# Fitting an antibody to a mixed acidic and nonpolar surface of a Crp-type domain

A surface that sets carboxylates beside exposed nonpolar side chains poses two chemical problems at once. The acids need partners that repay the cost of shedding water, while the nonpolar groups need a close-fitting cover. The target here, a bacterial HTH Crp-type domain-containing protein, presents such a surface to an antibody Fv.

Target sequence: MIGNLALLDVYARVARIIRDLAQKQGEPVDGGLLIKERPTQQEIAGLIGTSRETVSRALNDFTRRGLLEMQGKKILVRWGFLQKVEDAA

Starting Fv: VH: EVQLLESGGGLVQPGGSLRLSCAASGFTFSDHRMSWVRQAPGKGLEWVSAITRRRGITYYADSVKGRFTISRDNSKNTLYLQMNSLRAEDTAVYYCVKEIFSEGGKYGYILESWGRGTTVTVSS VL: QSVLTQPPSVSEAPGQRVTIACSGSSSKIASGGASWYQQLPGKAPTLLIYYNNKRASGVSDRFSGSKSGTSASLAISGLQSEDEADYYCAAFDYRSNSWVFGGGTKVTVL

Co-folded model of the target and the binder:
């Protein structure tokens, strides 16, 4: 129970970093905002105080749900991702 | 059938206040971002304010920020716009607009359905 | 600054084609695409086109949309008298979570 609450908080923090990056420097393309060069998962983990593996799981979850599309250093942030982060805030 | 019925418009003096309401039906109100858009006589459309579907996060055009407050009551399927410190330039028809988020979020937000409008006149 | 620019009016004979340009900064047009609204005299606006080129349900295929760079375009082919209206482009700005409209274009059928 406590572990699940902490994990959800980490997922929310990862999502906010991605949203902020997409809004600041994302290039509008078909389907969303394209981040051309994302922070590494290790850099994200350092920013929010968690493991790279936890960040990887969060990003994989967002991708599986169709909210992100990972393309190496690029991330397509779909419009639905931005809406869900806005709703959760 | 989606219906958006605005009310609460009228004649008011500068510095006065009005509260607009928009009664929504024909869709799940709490699933949609909502906006107010206005149109001054003989002029184009101007976006005024929006509110998110569940948490009620609000956004405002610079021209109304600090004077207008958007709100919603999801239990009553009603959108509101509280307008304070009204000015002559606020004279317009005010439209309630249902936004949709295209299936799966593929195409982003769309101003899908518009009400008939309610007229606000700010005059001495 | 964050303004979408449209011509104030266009006109053409029945059966012909008109186009309406809508231009703005890349952060406006490209941030979710352009949408187009028809406002018949004395009526509320209605959605015609969203995300540059997608027609709303029930909209005639005489209406089409396109985008090139920071400019979007609405075309009306087979112009009919009932097409006389004001047409507005709009874009959603994900940076400010707000909408911006063009100034509108009055279409006249000669």
């Amino acid at each position: 129970m406590i572990g699940n609450l902490a994990l959800l908080d980490v997922y929310a923090r990862v999502a906010r970093i991605i949203r902020d990056l997409a809004q600041k420097q994302g290039e509008p393309v078909d389907g969303g905002l394209l981040i051309k060069e994302r922070p590494t998962q290790q850099e994200i983990a350092g920013l929010i105080g968690t493991s790279r593996e936890t960040v990887s799981r969060a990003l994989n979850d967002f991708t599986r749900r169709g909210l992100l599309e990972m393309q190496g250093k690029k991330i397509l942030v779909r419009w639905g991702f931005l809406q869900k982060v806005e709703d959760a805030a | 059938e989606v219906q958006l019925l605005e009310s609460g418009g009228g004649l008011v003096q500068p510095g006065g206040s009005l509260r607009l309401s928009c009664a929504a039906s024909g869709f799940t109100f709490s699933d949609h971002r909502m906006s107010w858009v206005r149109q001054a006589p003989g002029k184009g459309l101007e976006w005024v304010s929006a509110i998110t579907r569940r948490r009620g996060i609000t956004y405002y055009a610079d021209s109304v920020k600090g004077r207008f407050t958007i709100s919603r009551d999801n239990s009553k399927n009603t959108l509101y716009l509280q307008m304070n410190s009204l000015r002559a330039e606020d004279t317009a028809v005010y439209y309630c607009v249902k936004e949709i988020f295209s299936e799966g979020g593929k195409y982003g937000y769309i101003l899908e359905s518009w009400g008939r409008g309610t007229t606000v006149t700010v005059s001495s | 600054q964050s303004v979408l620019t449209q011509p104030p009016s266009v006109s053409e004979a029945p059966g012909q084609r008109v186009t309406i340009a809508c231009s703005g900064s890349s952060s406006k047009i490209a941030s979710g695409g352009a949408s187009w609204y028809q406002q018949l005299p004395g009526k509320a606006p209605t959605l015609l086109i969203y995300y540059n080129n997608k027609r709303a349900s029930g909209v005639s295929d005489r209406f089409s949309g396109s985008k090139s760079g920071t400019s979007a375009s609405l075309a009306i082919s087979g112009l009919q008298s009932e097409d006389e209206a004001d047409y507005y482009c709009a874009a959603f700005d994900y940076r400010s979570n707000s909408w911006v409209f063009g100034g509108g274009t009055k279409v006249t059928v000669l």

All structures and outcomes described here come from model predictions, and none from experiment. Antibody residues are marked HC or LC for the heavy or light chain and are numbered sequentially along each; residues without a prefix belong to the target.

In the starting model, HC CDR-H2 meets the end of the target's C-terminal helix at E86, D87, A88 and A89, and CDR-H3 lies against W79, G80 and Q83. The LC reaches Q23, the stretch from P28 to D30, W79 and L82. Each mutant is compared with the baseline, the best design up to that point, and its mutations are kept only if it improves on it.

## HC R33N

HC R33N, in CDR-H1, is predicted to be harmful. The arginine only grazes E86, yet with asparagine the model cannot place the antibody with confidence. A long, positive side chain probably complements this acidic end of the helix even without tight contact, and a short neutral amide offers neither the reach nor the charge.

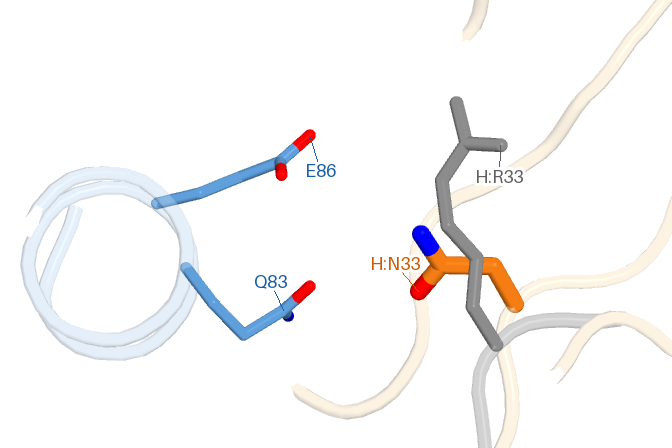
HC R33N beside target Q83 and E86, with the old side chain in gray, the new one in orange and target residues in blue. Here and below, any dashes link polar atoms that lie close in one sampled model; the text goes by what most predictions agree on, which may be fewer bonds.

## HC S102D

The calculation favors HC S102D, in CDR-H3, and this mutant becomes the baseline. The serine has no steady target contact and the aspartate merely brushes Q83, so local contacts hardly explain the gain.

The clearer changes lie elsewhere. LC S31 now packs against W79, LC K67 forms a salt bridge with D30, and LC Y94 hydrogen bonds to Q83, while HC F101 loses its packing on W79. The aspartate may act indirectly, by shifting the loop and the way the Fv sits.

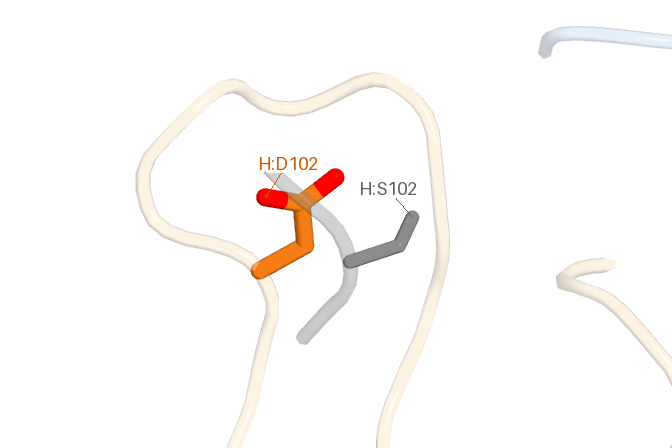
HC S102D, with no target residue close enough to be drawn.

## HC D102Q, LC A30F and LC G32V

Together, HC D102Q, LC A30F and LC G32V are expected to hurt badly. In the baseline, HC D102 just reaches Q83, LC A30 skims P28, V29, D30 and W79, and LC G32 lightly touches W79. The mutant has no reliable binding mode.

Both CDR-L1 mutations add bulk where small residues lie near the target, so crowding is plausible. However, the recently gained aspartate disappears too, and the three effects cannot be separated.

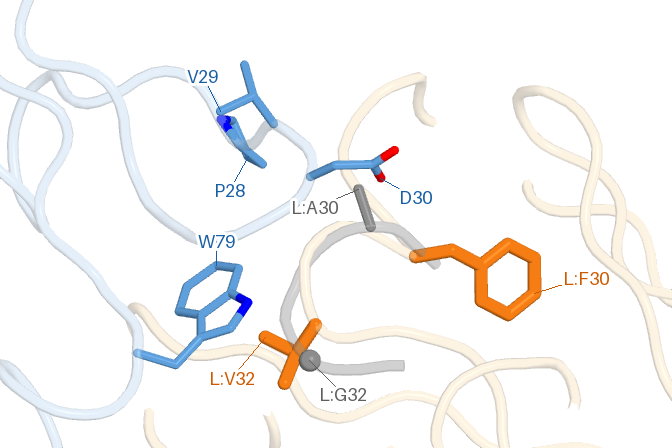
LC A30F and LC G32V laid onto the baseline pose, near target P28, V29, D30 and W79.

## HC R33Y, HC R55L and HC E103G

The combination of HC R33Y, HC R55L and HC E103G is strongly disfavored by the calculation. In this baseline HC R33 makes a salt bridge with E86, and HC R55 hydrogen bonds to the backbone of A88 and A89 while packing on A89. HC E103 has no stable contact.

No dependable pose survives the mutations. Removing two positive charges from opposite the acidic helix end is a likely cause, consistent with HC R33N, although a new glycine could also loosen CDR-H3.

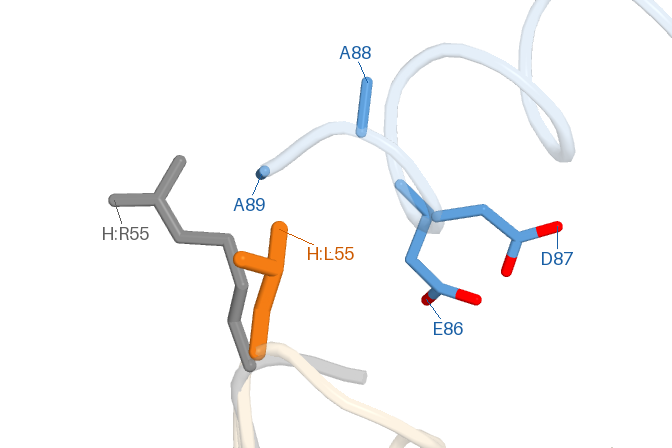
HC R55L superimposed on the baseline pose, near target E86, D87, A88 and A89.

## HC Y107F

HC Y107F is predicted to be harmless but brings no gain, so tyrosine stays. This CDR-H3 residue hydrogen bonds to Q83 through its backbone. The phenylalanine lacks that bond and only brushes W79, while HC Y59 gains packing on E86 and LC S31 on P28. The hydroxyl appears to matter little, as one might expect when the contact comes from the main chain.

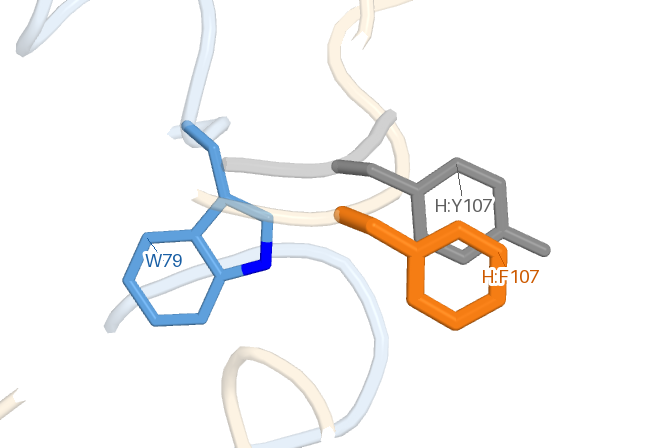
HC Y107F next to target W79.

## LC Y94N

The calculation disfavors LC Y94N, in CDR-L3. The tyrosine ties several parts of the site together: it packs against W79 and L82, hydrogen bonds to Q83, and makes a backbone hydrogen bond to Q23. With asparagine, the placement of the Fv becomes uncertain. An amide can still form hydrogen bonds, but presumably cannot replace a broad ring lying on nonpolar side chains.

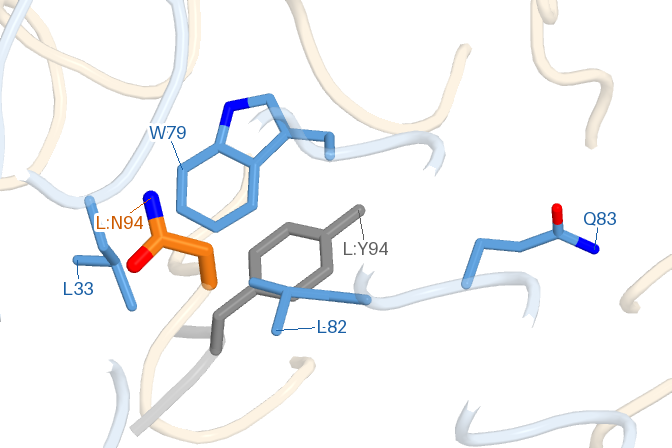
LC Y94N among target L33, W79, L82 and Q83.

## HC R55K

With HC R55K, in CDR-H2, the prediction is essentially unchanged, and the baseline keeps arginine. The lysine holds no steady contact, giving up the hydrogen bonds to the A88 and A89 backbone and the packing on A89. Elsewhere LC S31 gains packing on P28, and LC Y94 loses its bond to Q83. The arginine's contacts with the target's terminus thus seem dispensable, at least while the positive charge remains.

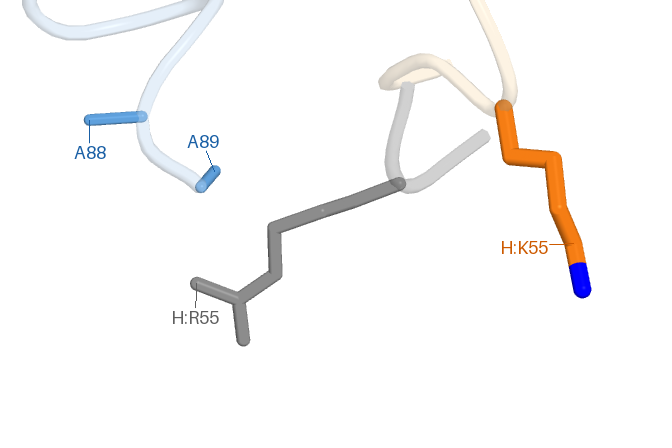
HC R55K near target A88 and A89.

## HC F101E

HC F101E, in CDR-H3, is expected to hurt. Glutamate still packs on Q83, as phenylalanine does, but it brings a negative charge close to D87. Repulsion, perhaps together with the loss of the ring, seems to outweigh new packing between LC S31 and P28. An acid is favored next door at HC 102, so the effect of a charge evidently depends on what it faces.

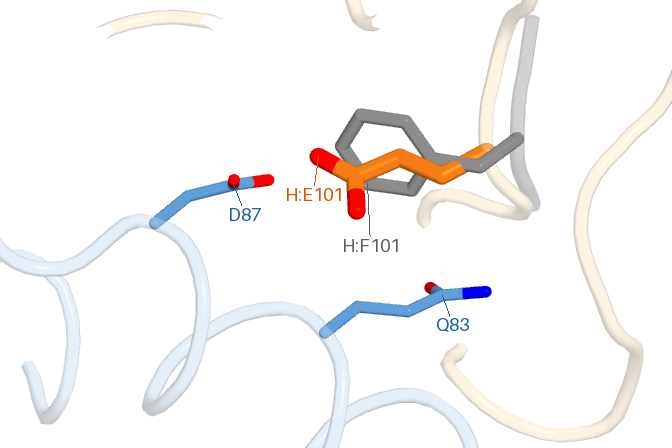
HC F101E alongside target Q83 and D87.

## HC I57R

The calculation is indifferent to HC I57R, in CDR-H2, which is not kept. Isoleucine packs on A89, whereas arginine ends up near the like charge of R19. The mutant also loses the HC R33 salt bridge to E86, the HC R55 bond to A88 and the packing of HC Y109 on Q83. The contacts do not explain why these losses cost so little, but they caution against treating any one of them as essential.

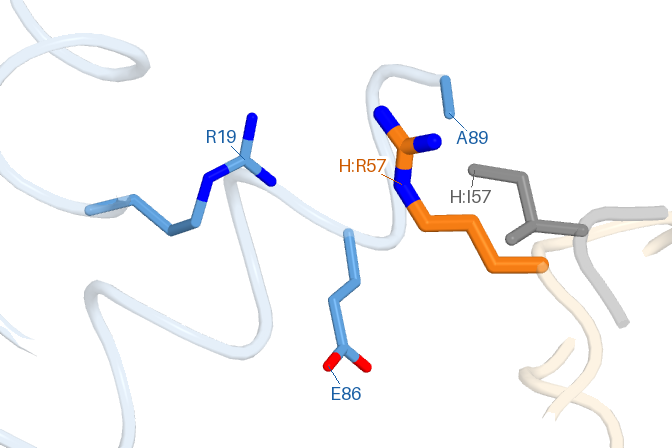
HC I57R with target R19, E86 and A89.

## HC R55K, HC I57T and HC I100K

As a group, HC R55K, HC I57T and HC I100K are predicted to be harmless, with no advantage over the baseline, which stands. This time HC K55 packs on A88 and A89, though without the arginine's hydrogen bonds. HC T57 only grazes A89, where isoleucine packs, and HC 100 makes no steady contact as either residue. HC Y59 gains packing on E86. Again the region facing the target's terminus looks tolerant.

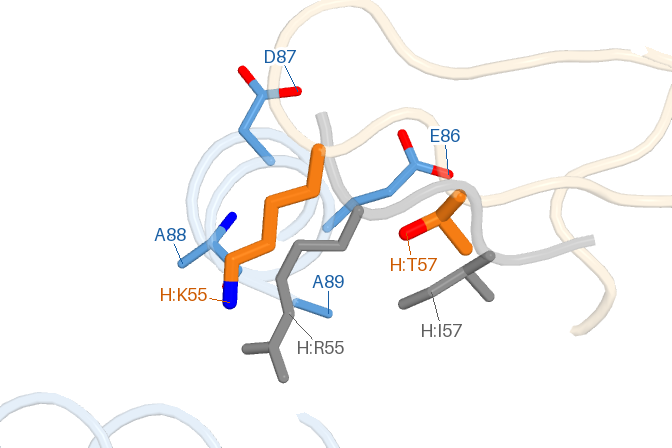
HC R55K and HC I57T beside target E86, D87, A88 and A89.

## LC S31D

LC S31D, in CDR-L1, is predicted to be harmful. Serine packs against W79 and hydrogen bonds to it through the backbone, but the aspartate mutant yields no trustworthy pose. A carboxylate is costly to strip of water against an indole ring, and the acids E27 and D30 on this side of the site may add repulsion.

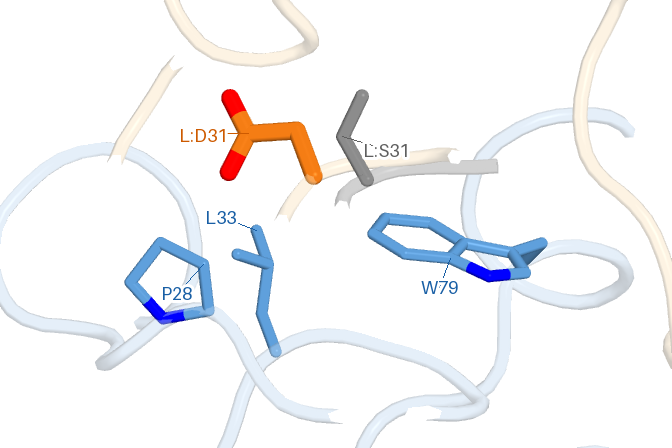
LC S31D near target P28, L33 and W79.

## HC G108P

HC G108P, in CDR-H3, is expected to help, and it joins HC S102D in the baseline. Glycine makes only glancing contact with W79 and Q83, while proline packs on W79. Proline rings sit well against aromatic faces, and the restricted backbone may also steady the loop.

Around it, HC Y109 gains packing on E86, LC R95 packs on L33, and LC Y51 hydrogen bonds to D30, which loses its salt bridge with LC K67.

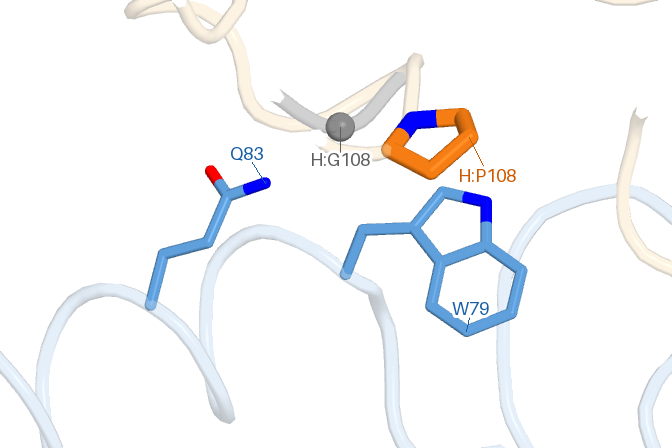
HC G108P with target W79 and Q83.

## LC Y94T

LC Y94T is expected to hurt severely. In the current baseline the tyrosine packs on W79, L82 and Q83, and keeps its hydrogen bonds to Q83 and Q23. With threonine, the model finds no convincing arrangement of the complex. Threonine retains a hydroxyl but holds it close to the backbone. Taken with LC Y94N, this suggests that the position needs the ring's area and reach, which small polar residues cannot supply.

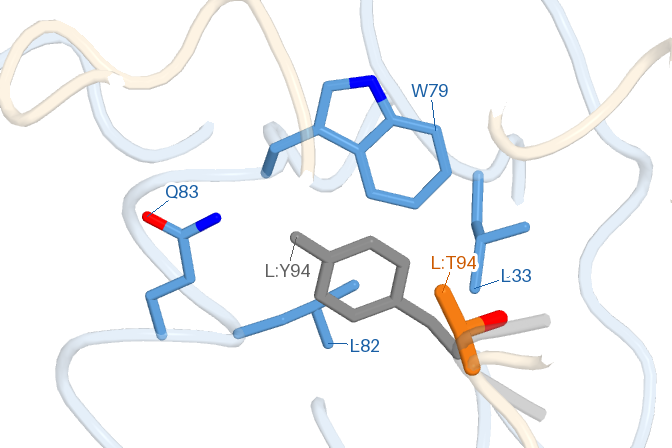
LC Y94T surrounded by target L33, W79, L82 and Q83.

## HC T52S, HC G104T and LC I29V

The set of HC T52S, HC G104T and LC I29V is favored by the calculation, and all three enter the baseline. Their own contacts scarcely change: HC 52 still packs on E86, HC 104 still has no steady partner, and LC 29 still grazes P28.

However, HC G105 gains a main-chain hydrogen bond with the W79 backbone. Lost are the HC Y107 bond to Q83, the HC Y109 packing on E86 and the LC Y51 bond to D30. A resettling of CDR-H3 could account for the gain, but no single mutation can be credited.

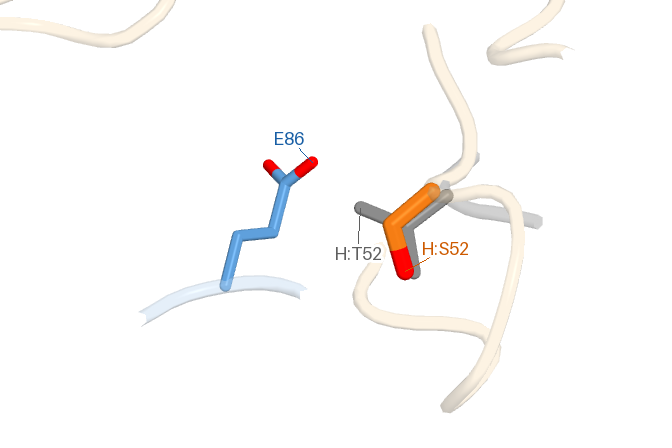
HC T52S next to target E86.

## HC E112D

HC E112D, in CDR-H3, is predicted to be neutral, so glutamate remains. Neither acid has a steady contact with the target, and shortening the side chain while keeping its charge appears to disturb little.

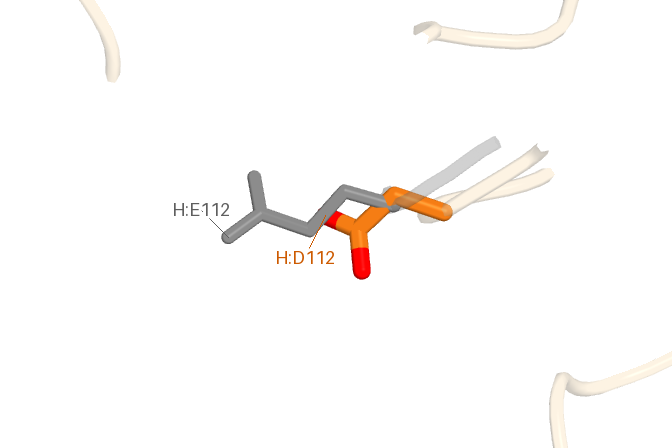
HC E112D, with no target residue near enough to show.

## The resulting design

The best design carries HC T52S, HC S102D, HC G104T, HC G108P and LC I29V. The calculation favors it over the start by a wide margin, though confidence in its modelled interface is only moderate.

Final Fv: VH: EVQLLESGGGLVQPGGSLRLSCAASGFTFSDHRMSWVRQAPGKGLEWVSAISRRRGITYYADSVKGRFTISRDNSKNTLYLQMNSLRAEDTAVYYCVKEIFDETGKYPYILESWGRGTTVTVSS VL: QSVLTQPPSVSEAPGQRVTIACSGSSSKVASGGASWYQQLPGKAPTLLIYYNNKRASGVSDRFSGSKSGTSASLAISGLQSEDEADYYCAAFDYRSNSWVFGGGTKVTVL

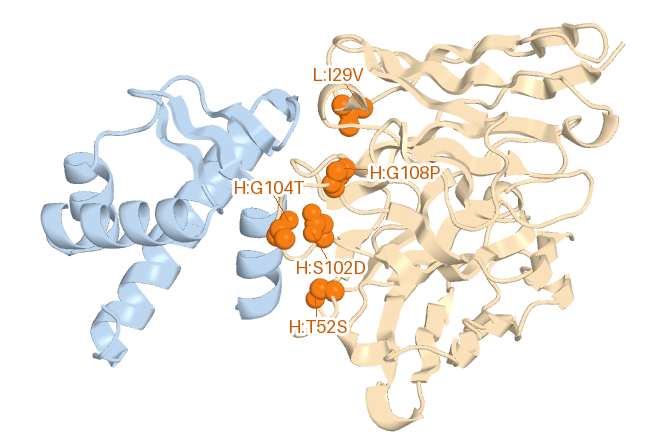
The whole final complex, with the target in pale blue, the antibody in pale orange and side chains that differ from the start as orange spheres.

## What this target wants

The predictions favor a close, uncharged cover for the patch around W79. LC Y94 provides an aromatic ring against L33, W79 and L82, HC P108 packs on W79, and HC G105 bonds backbone to backbone with W79 and G80. Beside them, HC F101 and HC Y109 pack on Q83.

At the acidic helix end, the favored design offers positive charges and hydrogen bond donors. HC R33 pairs with E86, HC R53 pairs with D87, and HC Y59 and HC Y109 hydrogen bond to E86. On the other flank, LC K28 forms a salt bridge with E27, and LC R95 lies across Q23, P28 and L33. Of these residues, only HC R33 is tested by mutation. HC 55 and HC 57, facing A89, tolerate some variation, while HC D102 is favored with little direct contact, perhaps through loop shape.

The predictions argue against small polar residues at LC 94, against losing the long positive side chain at HC 33, and against acids at HC 101 near D87 or at LC 31 against W79. Added bulk at LC 30 and LC 32 is also suspect, though that evidence comes only from a combined mutant.